Substitutions in an antibody Fv against sunflower AP10

The target is the non-specific lipid-transfer protein AP10 from Helianthus annuus: ITCNDVTGNLTPCLPYLRSGGKPTPACCAGAKKLLGATRTQADRRTACKCAKTAAPQLKVRPDMASSLPGKCGISTSIPINPNVNCNTIP

The starting Fv has these heavy chain (HC) and light chain (LC) sequences: VH: QVQLVQSGAEVKKPGSSVKVSCKASGYTFGIHYIHWVRQAPGQGLEWMGIIFPKYSKTYYNQRFKGRVTITADESTSTAYMELSSLRSEDTAVYYCARDDNSLMTILYWGQGTLVTVSS VL: DIVMTQTPLSLSVTPGQPASISCRSSQSLLFDGIINFLHWYLQKPGQSPQLLIYKASNRLSGVPDRFSGSGSGTDFTLKISRVEAEDVGVYYCMQDLQLPITFGQGTKLEIK

Computed backbone of the complex, before any changes:
């Protein structure tokens, strides 16, 4: 998995991630696709690092990022916290 | 109503530091980005950095090379900007400003704080 | 960094006449083919900046309809259909698609 894969799948989520409200079906579909593409510990750690780099650049609200899986009905083991150490993700 | 009230004007010597406060009211402080923007006399606006107070998540303009530190105290609903190793070129009005989440851009500005750096 | 270039830097306008201010960015501000992260601010003499137009063309509530924004990608325009005395100040375009946030140099509007 690459950082372009991560940001590309989550592009439809940017309005939600910056403004709040409700993620669109396209946003949730992208999030689900990214989850399916991160099958290994290495993929999940890479995705975490990519997201941590991109989020402040795009002015993503950390509270909206942490709420996204729940609002899309996604169960995830990845902690979505701007202070997480990506090297600790299982 | 949303208000951002900044600390008063300061006169500083080169090499010292200044810390400007920005007291926020009228909204949930922790979930809105706070920016710091400065304006040298007769010049345009220069963005310095941003904080998301709930997580203390910051991003700084690299032009300041680590001289700027932005912090926030949720218990007092106050953001701070500290600029160290002051130079005469740092003479400016310093603004705090808040994003509006639905507009996705800066909507509210503090009144500005003049910092004068002179020997 | 995205460089924002405004023209003209100074504008002197007879009251009641139109004014037009151009803003160009060094790279596209159009996100996902839909949203332009380009905004216009007015700084009246002695005041803090105030938002006029957000996302290229959306007028903030309370801003007179004589103000309009247009453009997409790298080229944007702010127009004032009939300039009034209260419109005096410096107009800035600003992008916040990515950090660092960058402003145009400003356009000073005066009444002649």
């Amino acid at each position: 998995i690459t950082c372009n894969d991560v940001t590309g799948n989550l592009t439809p989520c940017l309005p939600y991630l910056r403004s709040g409200g409700k993620p669109t079906p396209a946003c949730c579909a992208g999030a689900k696709k990214l989850l399916g593409a991160t099958r290994t510990q290495a993929d999940r750690r890479t995705a975490c690092k990519c997201a941590k780099t991109a989020a402040p650049q795009l002015k993503v609200r950390p509270d909206m990022a942490s709420s996204l899986p729940g609002k899309c009905g996604i169960s995830t083991s990845i902690p979505i916290n701007p202070n997480v150490n990506c090297n600790t993700i299982p | 109503q949303v208000q951002l009230v900044q600390s008063g004007a300061e006169v500083k010597k080169p090499g010292s530091s200044v810390k400007v406060s920005c007291k926020a009211s009228g909204y949930t402080f922790g979930i809105h980005y706070i920016h710091w923007v400065r304006q040298a006399p007769g010049q345009g606006l220069e963005w310095m950095g941003i904080i998301f107070p709930k997580y203390s998540k910051t991003y700084y303009n690299q032009r300041f090379k680590g001289r700027v530190t932005i912090t926030a105290d949720e218990s007092t609903s106050t953001a701070y900007m500290e600029l160290s190793s002051l130079r005469s070129e740092d003479t400016a009005v310093y603004y705090c400003a808040r994003d509006d989440n639905s507009l996705m851009t800066i909507l509210y500005w503090g009144q500005g704080t003049l910092v004068t750096v002179s020997s | 960094d995205i460089v924002m270039t405004q023209t003209p830097l100074s504008l002197s306008v007879t009251p009641g006449q139109p004014a037009s201010i151009s803003c160009r960015s060094s790279q596209s501000l159009l996100f996902d083919g839909i949203i332009n992260f380009l905004h216009w601010y007015l700084q009246k003499p002695g005041q803090s900046p105030q938002l006029l137009i957000y996302k290229a063309s959306n007028r903030l509530s309370g801003v007179p309809d004589r103000f309009s924004g247009s453009g997409s990608g790298t080229d944007f325009t702010l127009k004032i259909s009939r300039v009034e005395a209260e419109d005096v100040g410096v107009y800035y375009c600003m992008q916040d698609l990515q950090l660092p946030i960058t402003f145009g140099q400003g356009t000073k509007l005066e009444i002649k």

The site on AP10 comprises a helical stretch from T11 to S19, a segment from P56 to D63 containing the K59-V60-R61 loop, and a second loop at P82 and N83. Antibody residues carry the prefix HC or LC, and unprefixed residues belong to the target. Numbering is sequential along each chain. All structures and effects on binding are computed predictions, not measurements.

The first variant combines HC F52Y and HC S102Q. HC F52 lies against R61, P62 and D63, while HC S102 only grazes S19. The predicted effect is positive, and both substitutions enter the parent sequence, the running best against which variants are judged. HC Y52 keeps its packing and adds a hydrogen bond to D63, which also gains bonds to HC K54 and HC Y55. HC Q102 reaches the S19 backbone. The new hydroxyl may organize a polar network around D63, though either substitution could contribute.

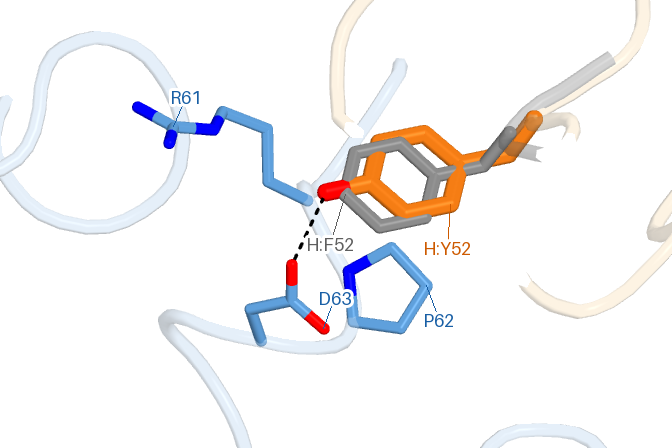
HC F52Y beside R61, P62 and D63, with the old side chain gray, the new one orange and target residues blue. In every panel, a dashed line is a polar contact in that particular model; some don't hold up in repeat predictions, and the text doesn't count them.

Next come HC I31L, HC Y33D and LC D96S. HC I31 brushes R61 and D63, HC Y33 covers K59 to R61 and hydrogen-bonds to the V60 backbone, and LC D96 forms a salt bridge with K59. The predicted effect is strongly negative, leaving no reliable binding geometry. Aspartate is probably too short to replace tyrosine across the loop, despite its complementary charge.

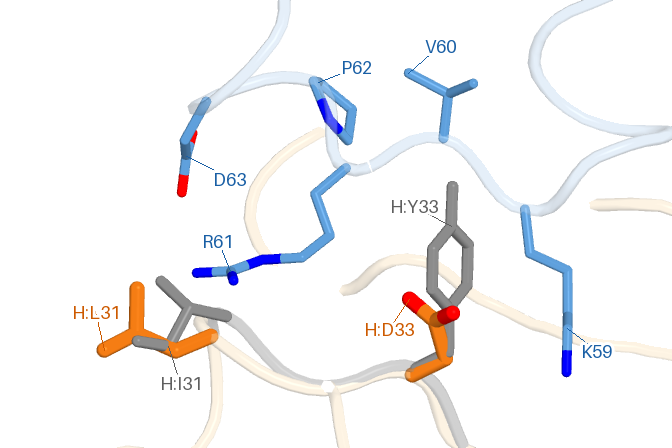
HC Y33D and HC I31L near K59 to D63, overlaid on the parent pose.

HC Y52F and HC Q102K replace the residues that hydrogen-bond to D63 and the S19 backbone, respectively. Here the predicted effect is negative. Both bonds disappear, and D63 also loses its bonds to HC K54 and HC Y55, consistent with a network that depends on the hydroxyl.

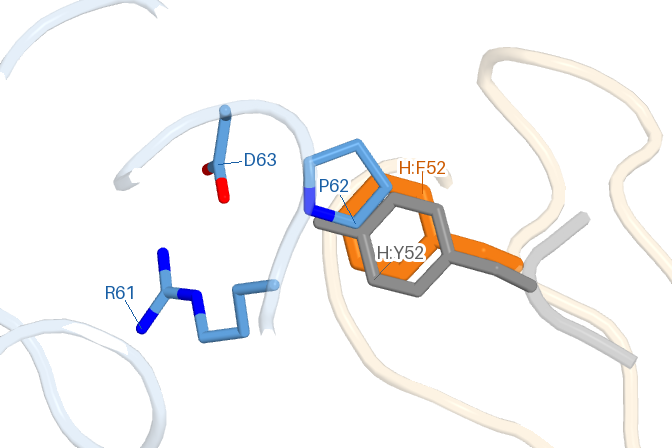
HC Y52F beside R61, P62 and D63.

Another variant carries HC Y55D, HC N101D and HC T105A. HC Y55 contacts P62, P82 and D63, HC N101 contacts S19 and R61, and HC T105 lightly touches R18 and K59. Their combined predicted effect is strongly negative, and the Fv cannot be placed confidently. Repulsion between HC D55 and D63 is one possible cause.

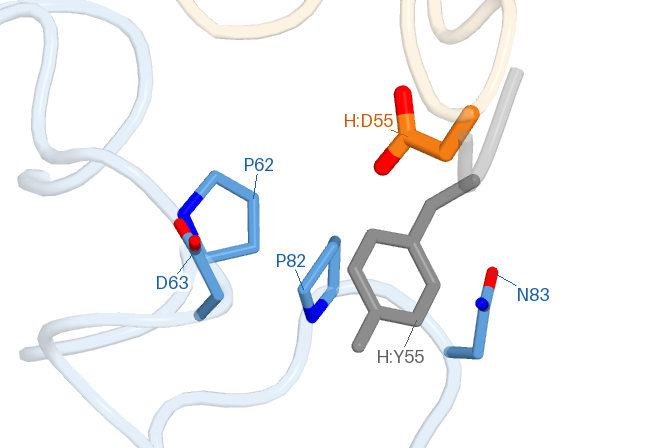
HC Y55D near P62, D63 and P82.

HC Y52L, HC N101R and HC T105A alter the ring over R61 to D63, the asparagine against R61 and the threonine near R18. The predicted effect is large and negative. No dependable contacts emerge, but leucine cannot hydrogen-bond through its side chain, and arginine may repel R61.

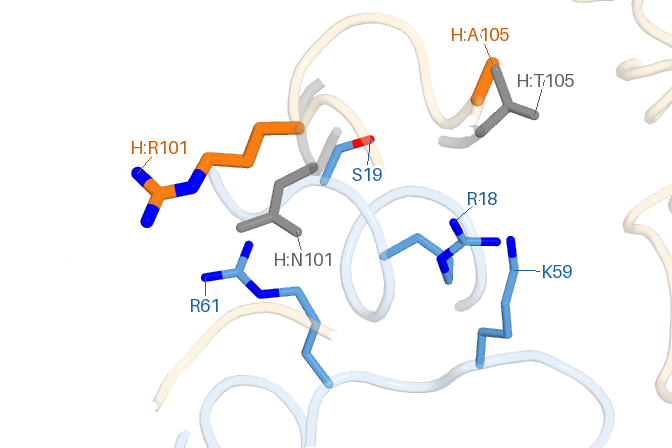
HC N101R and HC T105A near R18, S19, K59 and R61, overlaid on the parent pose.

HC Y55D and HC N101D, at the positions facing P62 and R61, now join HC M104G. The methionine rests on R18 and bonds to it through its own backbone. This set has a strongly negative predicted effect, with an uncertain pose. Glycine gives up side-chain packing, although the two aspartates, shared with an earlier unfavorable variant, may be enough to explain the loss.

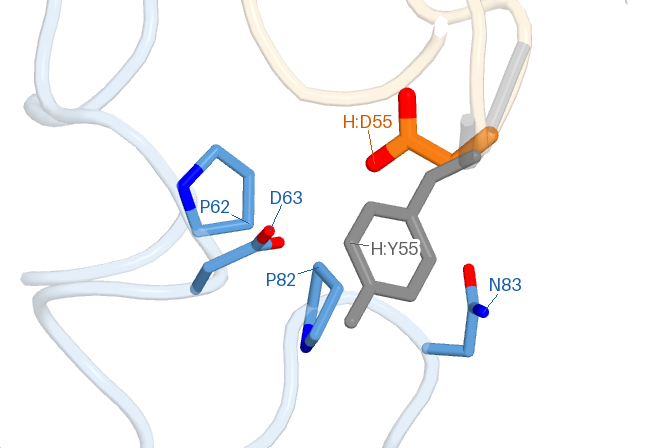
HC Y55D with P62, D63, P82 and N83.

HC Y33E and HC T105W change the tyrosine on the K59 loop and the threonine bordering R18 and K59. The predicted effect is strongly negative, and the interface is unresolved. Glutamate presumably cannot reproduce the ring's flat surface, and tryptophan may crowd its neighbors.

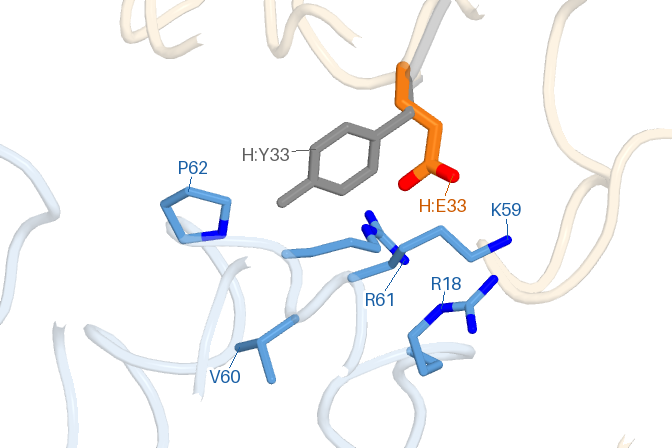
HC Y33E near R18 and K59 to P62, overlaid on the parent pose.

The next combination is HC K54Y, LC L97D and LC L99T. HC K54 pairs with D63, LC L97 skims Q57 and L58, and LC L99 lies on P56 and Q57, with backbone bonds to the latter. A strongly negative predicted effect follows, without a trustworthy pose. Losing a salt bridge and two hydrophobic side chains could each matter.

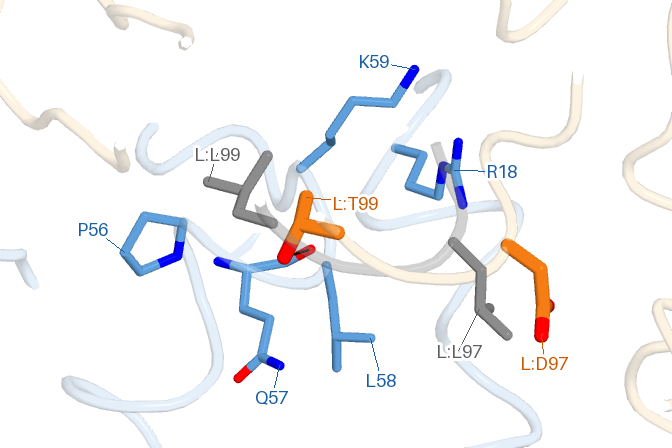
LC L99T and LC L97D near R18 and P56 to K59.

HC Y33N and HC I50V shorten two residues that press against K59. The predicted effect is strongly negative, with no clear placement of the Fv. Suspicion falls on the missing ring, since all three variants replacing HC Y33 fare badly, though none changes it alone.

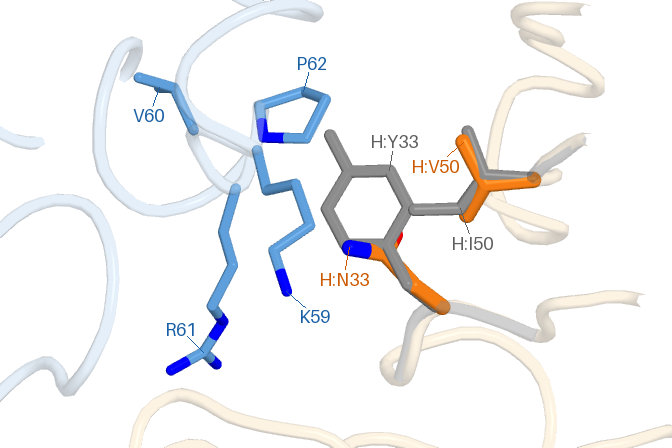
HC Y33N and HC I50V near K59 to P62, overlaid on the parent pose.

HC Y59F, HC T105A and LC D96N affect, in turn, a contact with P56, marginal contacts with R18 and K59, and a salt bridge to K59. Together they have a large negative predicted effect and give no credible pose. Neutralizing the aspartate may contribute, but so may HC T105A, which appears only in unfavorable variants.

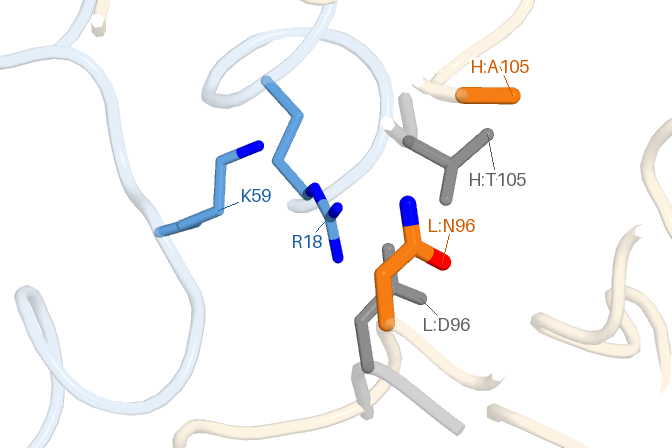
LC D96N and HC T105A near R18 and K59.

HC Y55Q, HC M104Y and LC D96G replace the ring on P62 and P82, the methionine on R18 and the aspartate paired with K59. The predicted effect is roughly neutral, so the parent sequence stays. HC Q55 retains only P62 and LC G96 loses the salt bridge, while HC Y104 spans L14 and R18 and HC Y52 gains a bond to R61. These gains may offset the losses, and the LC D96 salt bridge appears dispensable in this setting.

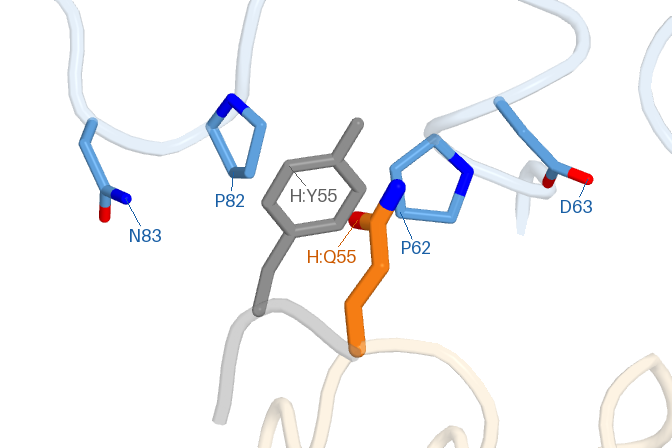
HC Y55Q near P62, D63 and P82.

HC I31Y, HC K54Y and HC M104I change a residue at the fringe of R61, the salt-bridge partner of D63 and the methionine against R18. The predicted effect is strongly negative, and contacts cannot be assigned reliably. This second unfavorable variant containing HC K54Y hints that the positive charge matters.

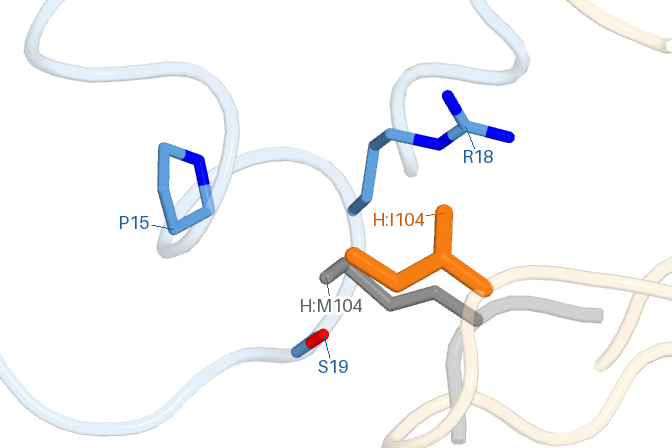
HC M104I near P15, R18 and S19.

HC D100E, HC Q102S and LC Q98L follow. HC D100 has no consistent target contact, HC Q102 bonds to the S19 backbone, and LC Q98 just reaches Q57. The predicted effect is strongly positive, and all three pass into the parent sequence. LC L98 settles against L58 and HC K57 gains a bond to N83, while HC S102 gives up the S19 bond. The leucine pairing plausibly helps by burying hydrophobic surface. Contacts do not explain any contribution from HC E100.

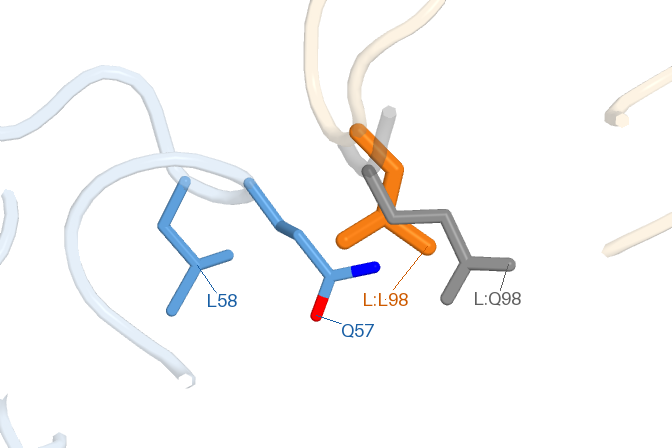
LC Q98L beside Q57 and L58.

On this parent, HC Y55L, HC K57D and HC S102H replace the ring contacting P62, D63 and P82, the lysine bonded to P82 and N83, and the serine near S19. The predicted effect is negative. HC L55 keeps only P62, HC D57 loses both hydrogen bonds, and HC H102 remains peripheral. Reduced contact with the P82 loop is the likely cost.

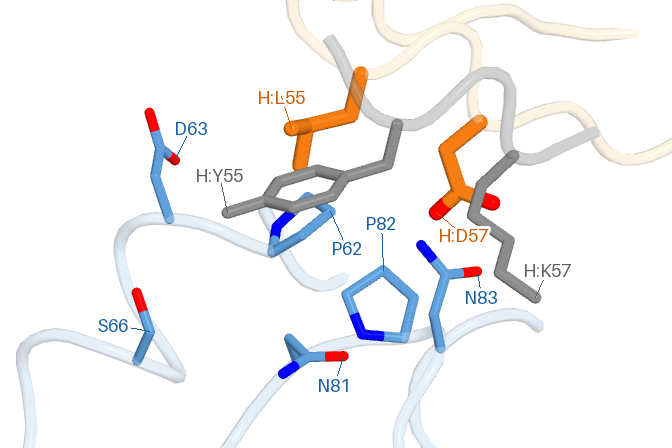
HC Y55L and HC K57D near P62, D63, P82 and N83.

HC Y52F, LC D32S and LC L98I alter residues contacting R61 to D63, T11 and L58, respectively. A large negative predicted effect results. HC F52 still packs, but the bonds around D63 vanish again, and LC S32 and LC I98 make only glancing contact. Losses at three separate patches probably add up.

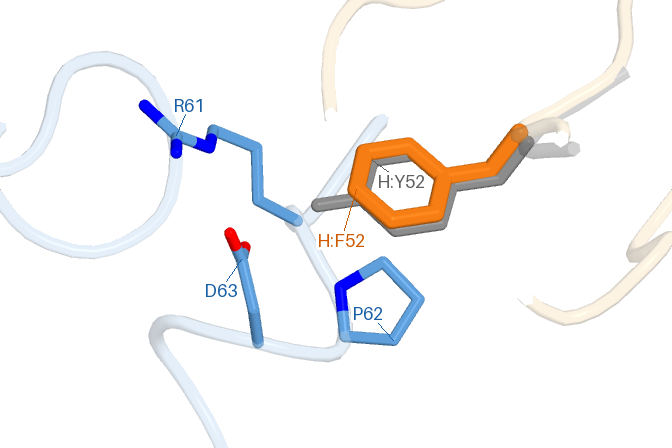
HC Y52F with R61, P62 and D63.

HC I50V, HC Y55F and LC F31H change the isoleucine on K59, the tyrosine on P62, D63 and P82, and the phenylalanine on T11 and L14. The predicted effect is positive, and all three are kept. LC H31 preserves the packing and adds a hydrogen bond to the T11 backbone, a plausible source of the gain. HC F55 still covers both prolines, HC Y52 gains a bond to R61, and HC V50 no longer holds K59. Neither that contact nor the HC Y55 hydroxyl seems essential.

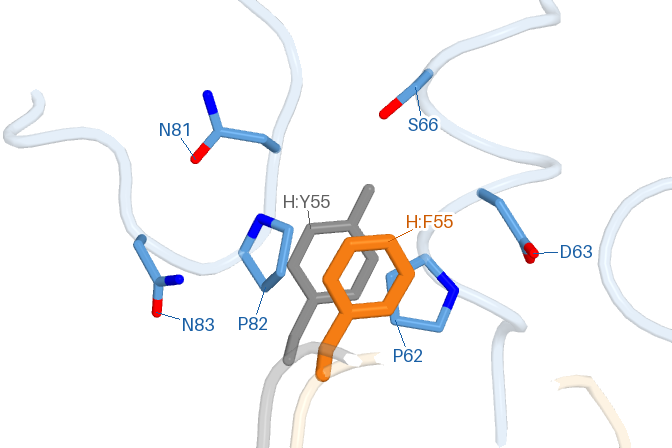
HC Y55F near P62, D63 and P82.

This variant is the best overall, with predicted binding far better than that of the starting Fv: VH: QVQLVQSGAEVKKPGSSVKVSCKASGYTFGIHYIHWVRQAPGQGLEWMGVIYPKFSKTYYNQRFKGRVTITADESTSTAYMELSSLRSEDTAVYYCARDENSLMTILYWGQGTLVTVSS VL: DIVMTQTPLSLSVTPGQPASISCRSSQSLLHDGIINFLHWYLQKPGQSPQLLIYKASNRLSGVPDRFSGSGSGTDFTLKISRVEAEDVGVYYCMQDLLLPITFGQGTKLEIK

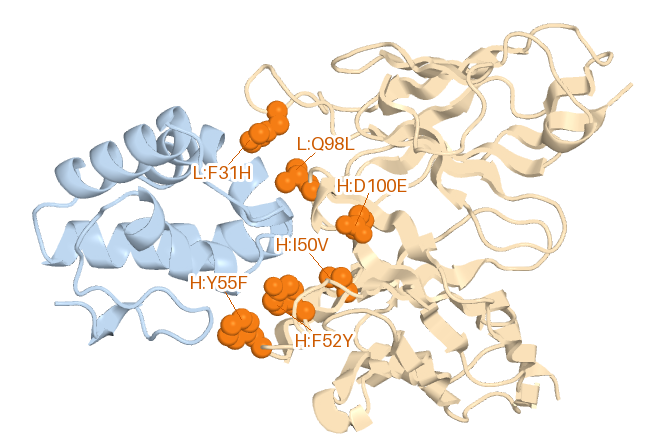
The final complex, with AP10 pale blue, the Fv pale orange and side chains that differ from the start as orange spheres.

The predictions favor aromatic coverage of K59 to D63, supported by well-placed polar groups: HC Y33 on the loop, HC Y52 bonding to R61 and D63, and a ring at HC 55 spanning P62 and P82. They favor lysines at HC 54 and HC 57, facing D63 and the P82 backbone. HC D99 and LC D96 pair with K59, although one neutral variant does without LC D96. Toward the edges, the preferred residues are leucines at LC 98 and LC 99 beside Q57 and L58, histidine at LC 31 against T11, and methionine, or perhaps tyrosine, at HC 104 over R18. They disfavor nonaromatic polar residues at HC 33, loss of the HC Y52 hydroxyl, and aspartates near D63 and P82. Because every variant combines substitutions, each of these preferences remains an inference.